Mutating an antibody Fv against a fibronectin type-III domain-containing protein

The target was a fibronectin type-III domain-containing protein from Bacilli: MLKLHPNAPQKPAIPTNLTGTTTVTQANLTWDDAAGATNYSIYRDGEKVGDSAIASYKDTNLTADTEYSYQVTATNESGESDKSTELKLKTSAGSGK

The starting binder, with heavy chain (HC) and light chain (LC) each numbered sequentially, was: VH: DVQLQESGPGLVKPSQSLSLTCSVTGYSDDNIYIWNWIRQFPGNKLEWMGYISPKGSTEYNPSLKNRVSITRDTSKNQFFLKLNSVTAEDTARYYCTRTVNQETYWGQGTLVTVSA VL: DIVMTQSQKFMSTSVGDRVSITCKASQNIGSFLAWYQQKPGQSPKLLIYSVSNRFTGVPDRFTGSGSGTDFTLTINNMKSEDLADYFCQQTSSLPQTFGAGTKLELK

Folding the sequences together gives this model.
Amino acid sequence: MLKLHPNAPQKPAIPTNLTGTTTVTQANLTWDDAAGATNYSIYRDGEKVGDSAIASYKDTNLTADTEYSYQVTATNESGESDKSTELKLKTSAGSGK
Amino acid sequence: DVQLQESGPGLVKPSQSLSLTCSVTGYSDDNIYIWNWIRQFPGNKLEWMGYISPKGSTEYNPSLKNRVSITRDTSKNQFFLKLNSVTAEDTARYYCTRTVNQETYWGQGTLVTVSA
Amino acid sequence: DIVMTQSQKFMSTSVGDRVSITCKASQNIGSFLAWYQQKPGQSPKLLIYSVSNRFTGVPDRFTGSGSGTDFTLTINNMKSEDLADYFCQQTSSLPQTFGAGTKLELK
Repeated sequence: MLKLHPNAPQKPAIPTNLTGTTTVTQANLTWDDAAGATNYSIYRDGEKVGDSAIASYKDTNLTADTEYSYQVTATNESGESDKSTELKLKTSAGSGK
Repeated sequence: DVQLQESGPGLVKPSQSLSLTCSVTGYSDDNIYIWNWIRQFPGNKLEWMGYISPKGSTEYNPSLKNRVSITRDTSKNQFFLKLNSVTAEDTARYYCTRTVNQETYWGQGTLVTVSA
Repeated sequence: DIVMTQSQKFMSTSVGDRVSITCKASQNIGSFLAWYQQKPGQSPKLLIYSVSNRFTGVPDRFTGSGSGTDFTLTINNMKSEDLADYFCQQTSSLPQTFGAGTKLELK
């Protein structure tokens, strides 16, 4: 699936189908490739936590038994898309610390 | 520890297809990794051949001109490379790799020689 | 395709030296730059990802720096086990591409 338009005046499409799973301290995210994207930015609770050149991301060092809200954007040379719909995930309870 | 191991025939005749398997052990499959095939030619030049994404989509190096396909069997933690219509220029050491968050683990590599 | 240029094909060095290996991208690649070490008969091993982050187990004498198009791998207090080929890689745009490598040799 080709999604690169290096000379296009448009920023990329908004990423869709953001999904994920969690462990006690990690969140594992995947989404569908966004047309025109050269990379993605990952936001947790409104704050950027990372970049990815692929449609997946592993967030680490999370607190057990805690809800987090994720959104992703796609970017290219023309700019950054709007944020995706919000995905809420809750980490697993710890072993009783 | 995660381990990747390439396997397949070490010798392939020109015009035939090269088929390799990458077997992965030592991790739980969280379905968030891309799996690449990368080859290293005599003289050490590295070439990215393509990857398969967590959702099963593929991206290939245009230099391979539709000769390449990458597939997977998630039930066995195996990934496959097929390269059609090989020539002596396809002689290289072939690696499979796993990537997320720019962290990449490499297999040991397997030498494939294309010769009559 | 993004061309990754390592202008130094060979570098002569001595144990204890500070060594800097450069890599230049033909266009802005952001932070999608990795460095690999490869010894004879071995697969490449990740040293640095995202320009400056050391991979697990990599000694702190290895540091990465740079931005945009110009990147540097620095080895402080070079050791004999550091004699190897070093490659940069970009993953900003497909196809992913590698530099041609820099070989460290003893003087």

All structures and binding outcomes here were computed, not measured.

1. Given LC F32P, the variant was expected to fall far short of the reference, initially the starting design. In CDR-L1, the phenylalanine ring had rested against target N39, D51, S52 and A53. The variant could not be placed reliably, perhaps because proline both removed that broad surface and constrained the loop.

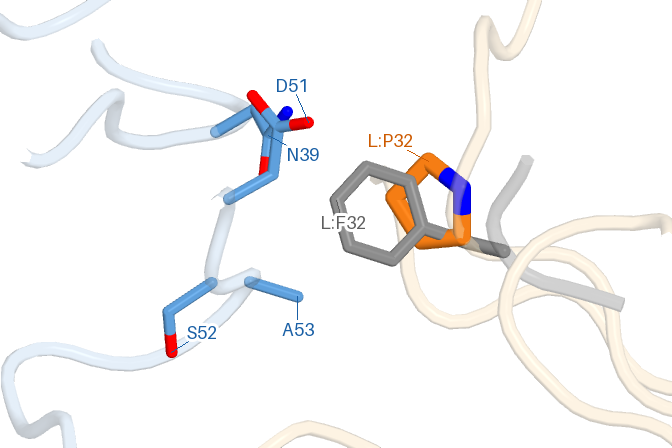
LC F32P beside target N39, D51, S52 and A53, with the old side chain gray, the new one orange and the target's residues blue. Dashes in these pictures mark polar contacts in a single prediction; the text counts only contacts that most of the models share.

2. With HC D30S and HC I34T, predicted binding weakened sharply. These CDR-H1 positions had leaned on target N28 and I54, respectively, and no dependable arrangement emerged afterward. Losing a charge or putting a hydroxyl beside a hydrophobic residue could each have been responsible.

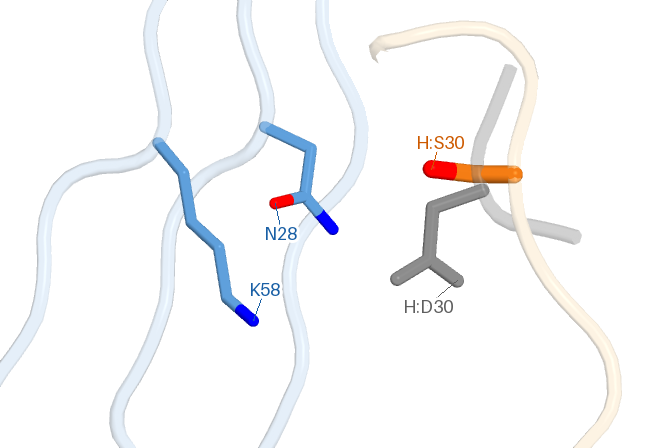
HC D30S with target N28 and K58.

3. Should HC D30T and HC P54T be made, the prediction ran, recognition would deteriorate severely. HC D30 had met target N28, while HC P54, in CDR-H2, had lain against target T30. The new complex was too uncertain to read. Replacing proline may have loosened the loop, but the mutations were not separated.

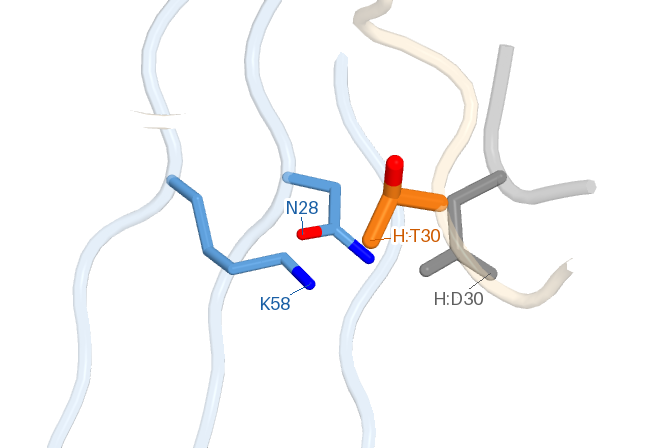
HC D30T, laid onto the earlier design's pose, with target N28 and K58.

4. Variant LC S92N was predicted to be affinity-enhancing and became the reference. The CDR-L3 serine had only grazed target T38, whereas asparagine brushed both T38 and N39. Its longer, polar amide plausibly suited these polar neighbors, although such light contact explained the gain only partly.

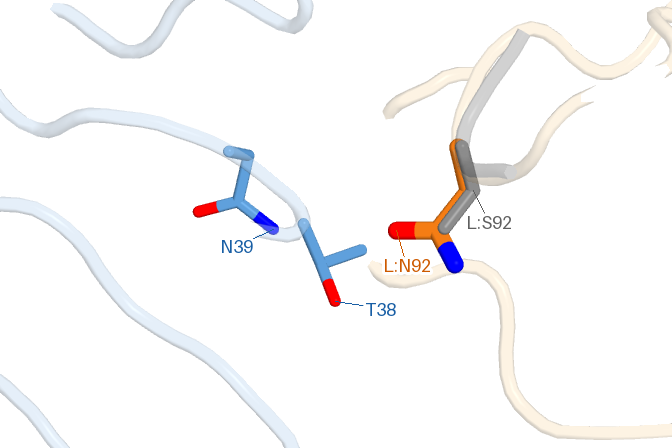
LC S92N with target T38 and N39.

5. With HC P54S and HC V100F, the modelled binder held the target far less firmly. The proline had skimmed target T30 and S56, and the CDR-H3 valine had sat against target Y57 and K58. No trustworthy placement remained. A bulky ring may have crowded that strand, or serine may have relaxed CDR-H2.

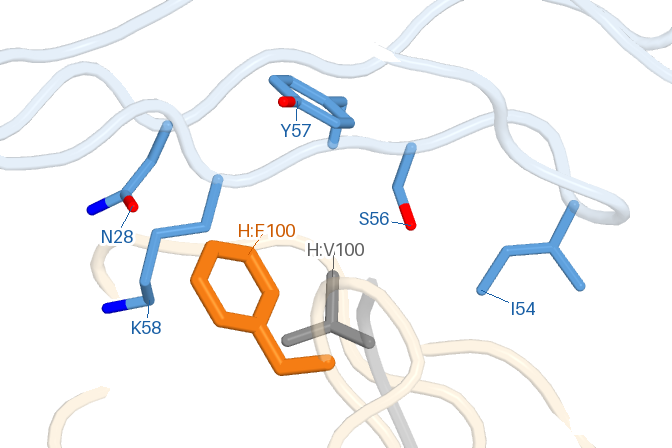
HC V100F, laid onto the earlier design's pose, with target N28, I54, S56, Y57 and K58.

6. Given HC D30I alone, the variant was expected to bind far more weakly than the reference. The aspartate had made only glancing contact with target N28, yet without it the binding geometry was unresolved. Since serine and threonine had also appeared in much poorer variants, the carboxylate probably mattered, perhaps through attraction to nearby target K58.

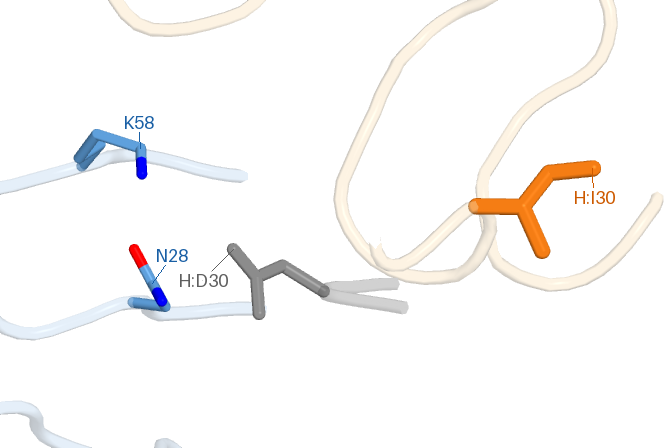
HC D30I, laid onto the earlier design's pose, with target N28 and K58.

7. With HC N31F and LC L94A, computed binding fell steeply. The CDR-H1 asparagine had lightly touched target T30, and the CDR-L3 leucine had no consistent partner on the target. The variant found no convincing fit, and those sparse contacts did not explain why.

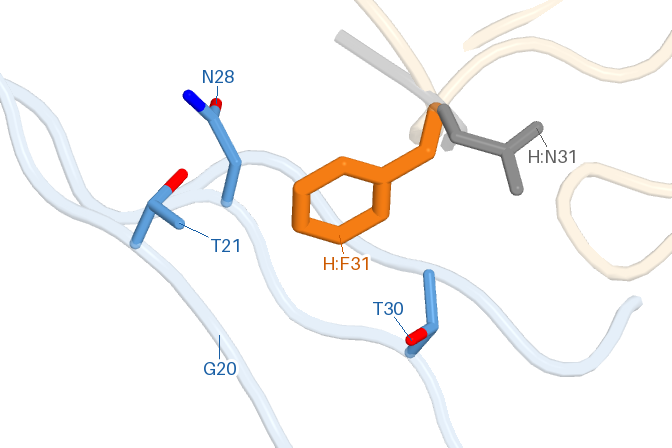
HC N31F with target G20, T21, N28 and T30.

8. Were HC Y33D and HC N101F made, recognition was predicted to deteriorate greatly. The CDR-H1 tyrosine had just reached target K58. The CDR-H3 asparagine had nestled against target Y57 and K58 and hydrogen-bonded to the K58 backbone. Phenylalanine's side chain cannot form that bond, a possible reason the variant could not be positioned reliably, though losing the tyrosine may also have hurt.

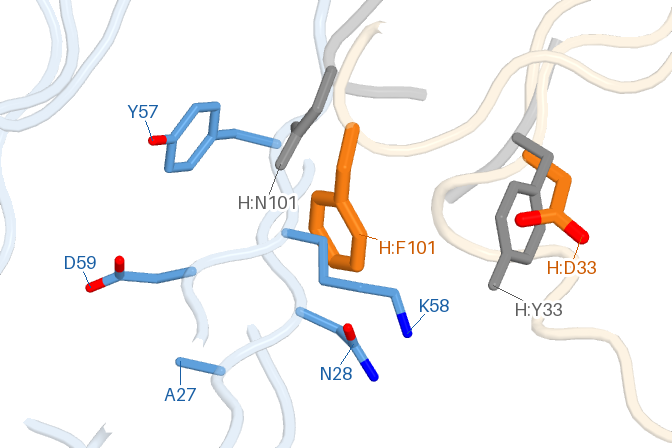
HC N101F and HC Y33D, laid onto the earlier design's pose, with target A27, N28, Y57, K58 and D59.

9. The variant with LC F32W and LC S93L was classed as affinity-lowering in the predictions. Tryptophan covered the same target residues as phenylalanine, N39, D51, S52 and A53, so its larger ring reached nothing new. In CDR-L3, leucine gave up serine's faint contact with target T38. Either mutation could have caused the decline.

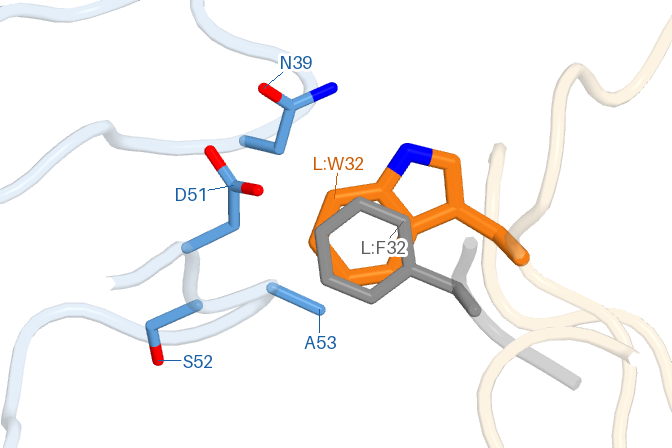
LC F32W with target N39, D51, S52 and A53.

10. With HC K55R and LC I29L, the binder was predicted to hold the target more firmly, and this variant became the reference. In CDR-H2, lysine had formed a salt bridge with target D32. Arginine kept it, lay against target T30 and W31, and hydrogen-bonded to target T19 and T30 and to the backbone of N17 and T30. Its flat guanidinium group, rich in hydrogen-bond donors, seemed the likelier source of the gain, since LC position 29 had no regular target contact before or after.

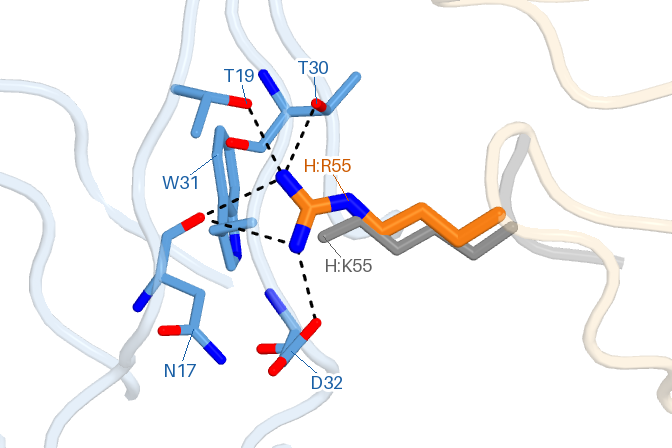
HC K55R with target N17, T19, T30, W31 and D32.

11. Given HC S57N and LC F32Q, the variant was expected to trail the reference by a wide margin. CDR-H2 position 57 grazed target D33 with either residue. Glutamine, however, traded the ring's close fit against target N39, D51, S52 and A53 for light touches on T38, N39 and A53. That thinner coverage probably outweighed the loss of an unfavorable approach between HC E59 and target D33, both acidic.

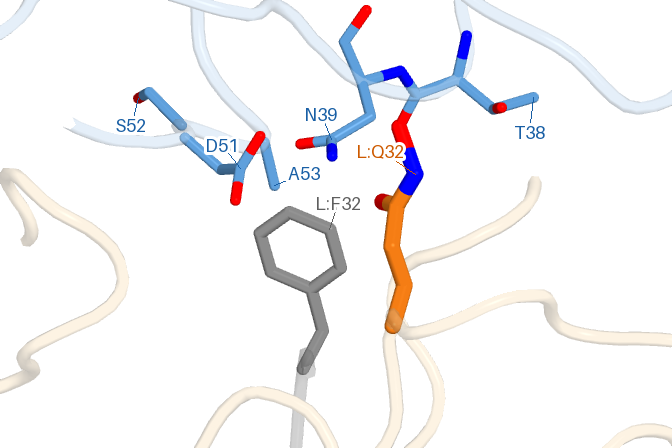
LC F32Q with target T38, N39, D51, S52 and A53.

12. With LC F32L, predicted binding weakened drastically. The binder shifted on the target, and leucine only skimmed target T38 and A53, leaving N39, D51 and S52. HC E59 again moved away from target D33, without rescuing the variant. In this background, the smaller side chain apparently failed to keep CDR-L1 seated.

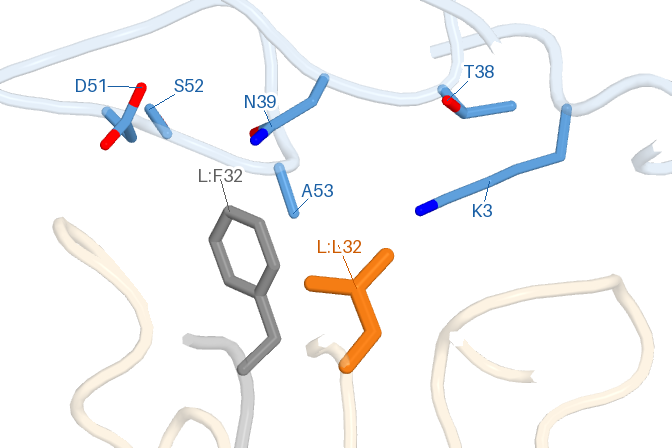
LC F32L with target K3, T38, N39, D51, S52 and A53.

13. Should HC I34A and LC G30T be made, recognition was expected to improve, and this variant became the reference. Alanine still met target I54, and the CDR-L1 threonine brushed target N39, where glycine had made no lasting contact. HC P54 moved from target T30 to S56, HC D30 lost a salt bridge with target K58, and HC E59 drew away from target D33. The smaller alanine may have let the binder settle differently, but neither mutation was tested alone.

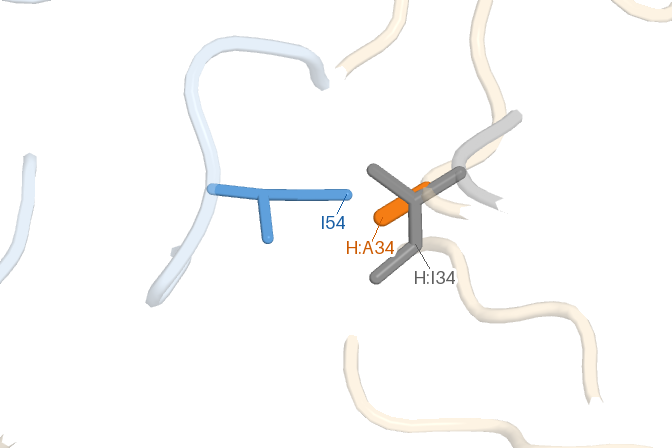
HC I34A with target I54.

14. The variant with HC Y33V and HC Y51I was predicted to be affinity-lowering. Valine lost tyrosine's slight contact with target K58, and in CDR-H2, isoleucine scarcely reached target I54, which the ring had covered. HC D29 gained a salt bridge with target K58 and HC I32 gained contact with target S56, but these apparently did not make up for the missing rings.

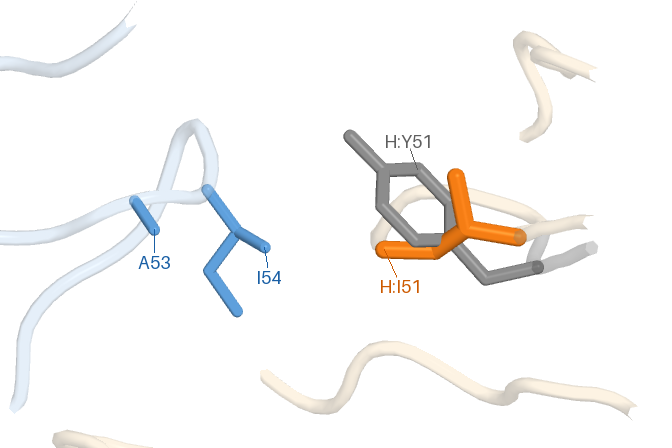
HC Y51I with target A53 and I54.

15. With LC F55H, the modelled binder held the target about as firmly as before, and the reference stayed unchanged. Neither residue at this CDR-L2 position engaged the target consistently, which probably explained why a more polar ring made so little difference.

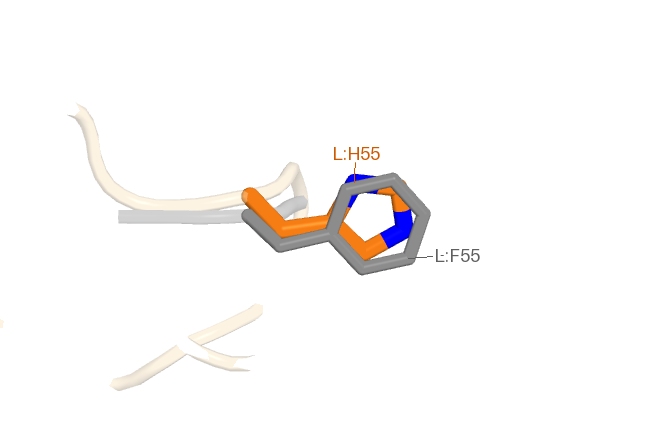
LC F55H, with no target residue close enough to be drawn.

16. Given HC I32L and HC Y51L, the variant was expected to fall short of the reference. In CDR-H1, leucine kept the backbone hydrogen bond to target S56 and the contact with N28, but lost T30 and K58. At HC position 51, leucine lost target I54. HC S53 gained a hydrogen bond to target D33, yet the original side-chain shapes seemed to fit better.

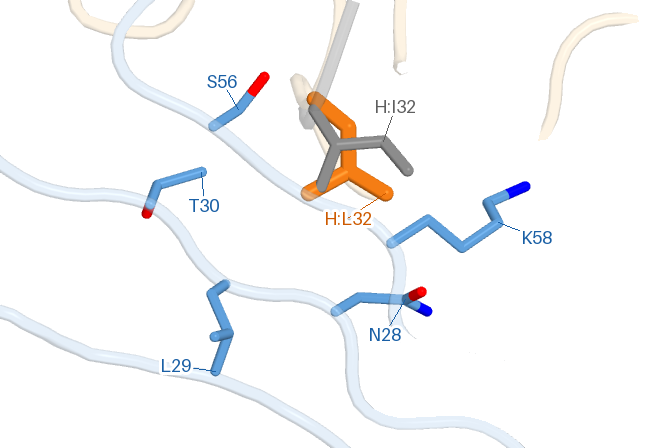
HC I32L with target N28, L29, T30, S56 and K58.

17. With HC R55W and HC N101T, computed binding dropped sharply, and no credible complex formed. Tryptophan could not reproduce arginine's salt bridge with target D32 or its hydrogen-bond network around N17, T19 and T30. The shorter threonine may also have missed the target K58 backbone that asparagine had reached.

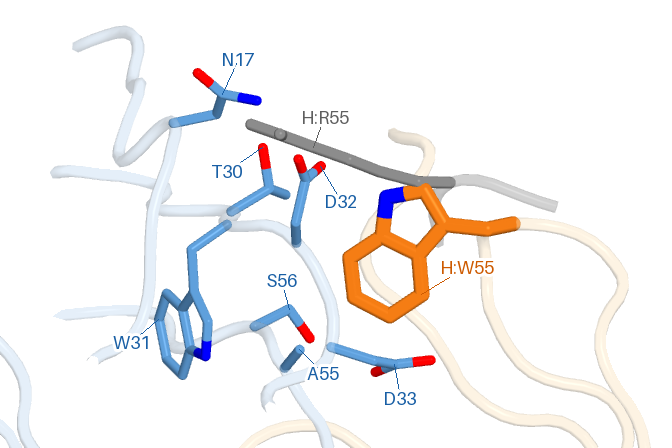
HC R55W with target N17, T30, W31, D32, D33, A55 and S56.

18. Were HC V100D and LC F32L made, recognition was predicted to improve, and this variant became the reference. Aspartate exchanged valine's contact with target Y57 for a salt bridge with K58. Leucine now covered target N39, D51, S52 and A53, as phenylalanine had. HC I32 also gained contact with target S56, HC P54 met I54, and HC S53 hydrogen-bonded to D33. Because LC F32L had fared badly alone, the new salt bridge, or the intervening HC I34A and LC G30T, may have supported a position in which leucine fitted.

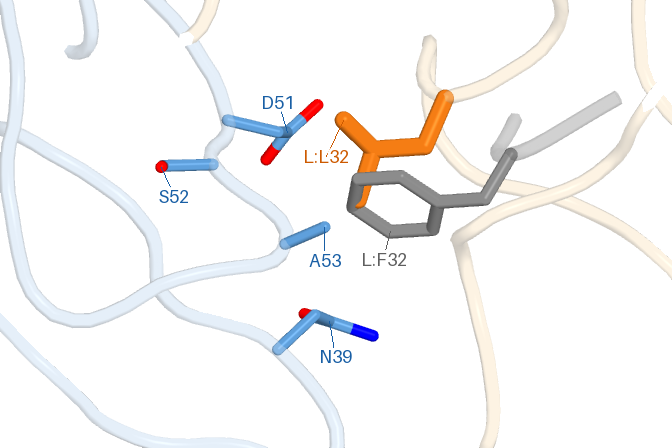
LC F32L with target N39, D51, S52 and A53.

That last variant was the best overall, with a confidently modelled interface and far better predicted binding than the start. It carried HC I34A, K55R and V100D, and LC I29L, G30T, F32L and S92N.

Its sequence was: VH: DVQLQESGPGLVKPSQSLSLTCSVTGYSDDNIYAWNWIRQFPGNKLEWMGYISPRGSTEYNPSLKNRVSITRDTSKNQFFLKLNSVTAEDTARYYCTRTDNQETYWGQGTLVTVSA VL: DIVMTQSQKFMSTSVGDRVSITCKASQNLTSLLAWYQQKPGQSPKLLIYSVSNRFTGVPDRFTGSGSGTDFTLTINNMKSEDLADYFCQQTNSLPQTFGAGTKLELK

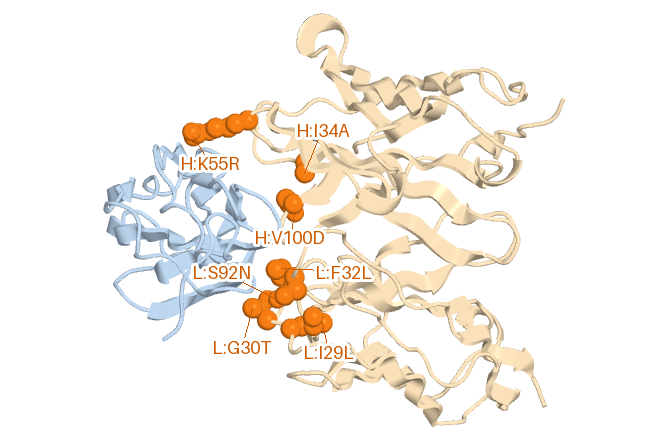
The whole final complex, with the target pale blue, the binder pale orange and the side chains that differ from the start as orange spheres.

What, then, did this target want? The predictions favored charged partners at separate sites. One was arginine at HC 55, pairing with target D32 and hydrogen-bonding around N17, T19 and T30. The other was acidic side chains at target K58, supplied by HC D100 and E103, while the amides of HC N101 and Q102 bonded to its backbone.

They also favored well-fitted, largely hydrophobic surfaces: HC I32 across target N28, T30, S56 and K58, and HC Y51, P54 and a small A34 around target I54. LC 32 did best with a hydrophobic residue covering target N39, D51, S52 and A53, though leucine managed this only in the final background. Polar residues completed the interface, with HC D30 bonding to target N28, HC S53 and S57 to D33, LC S31 to D51, and LC N92 to T38 and N39 through backbone hydrogen bonds.

The predictions disfavored removing the aspartate at HC 30 or putting proline at LC 32. With less certainty, since the mutations came in pairs, they disfavored glutamine or tryptophan at LC 32, aliphatic residues at HC 51, aromatic rings at HC 31, 55, 100 or 101, and replacing HC I32, Y33, P54 or N101.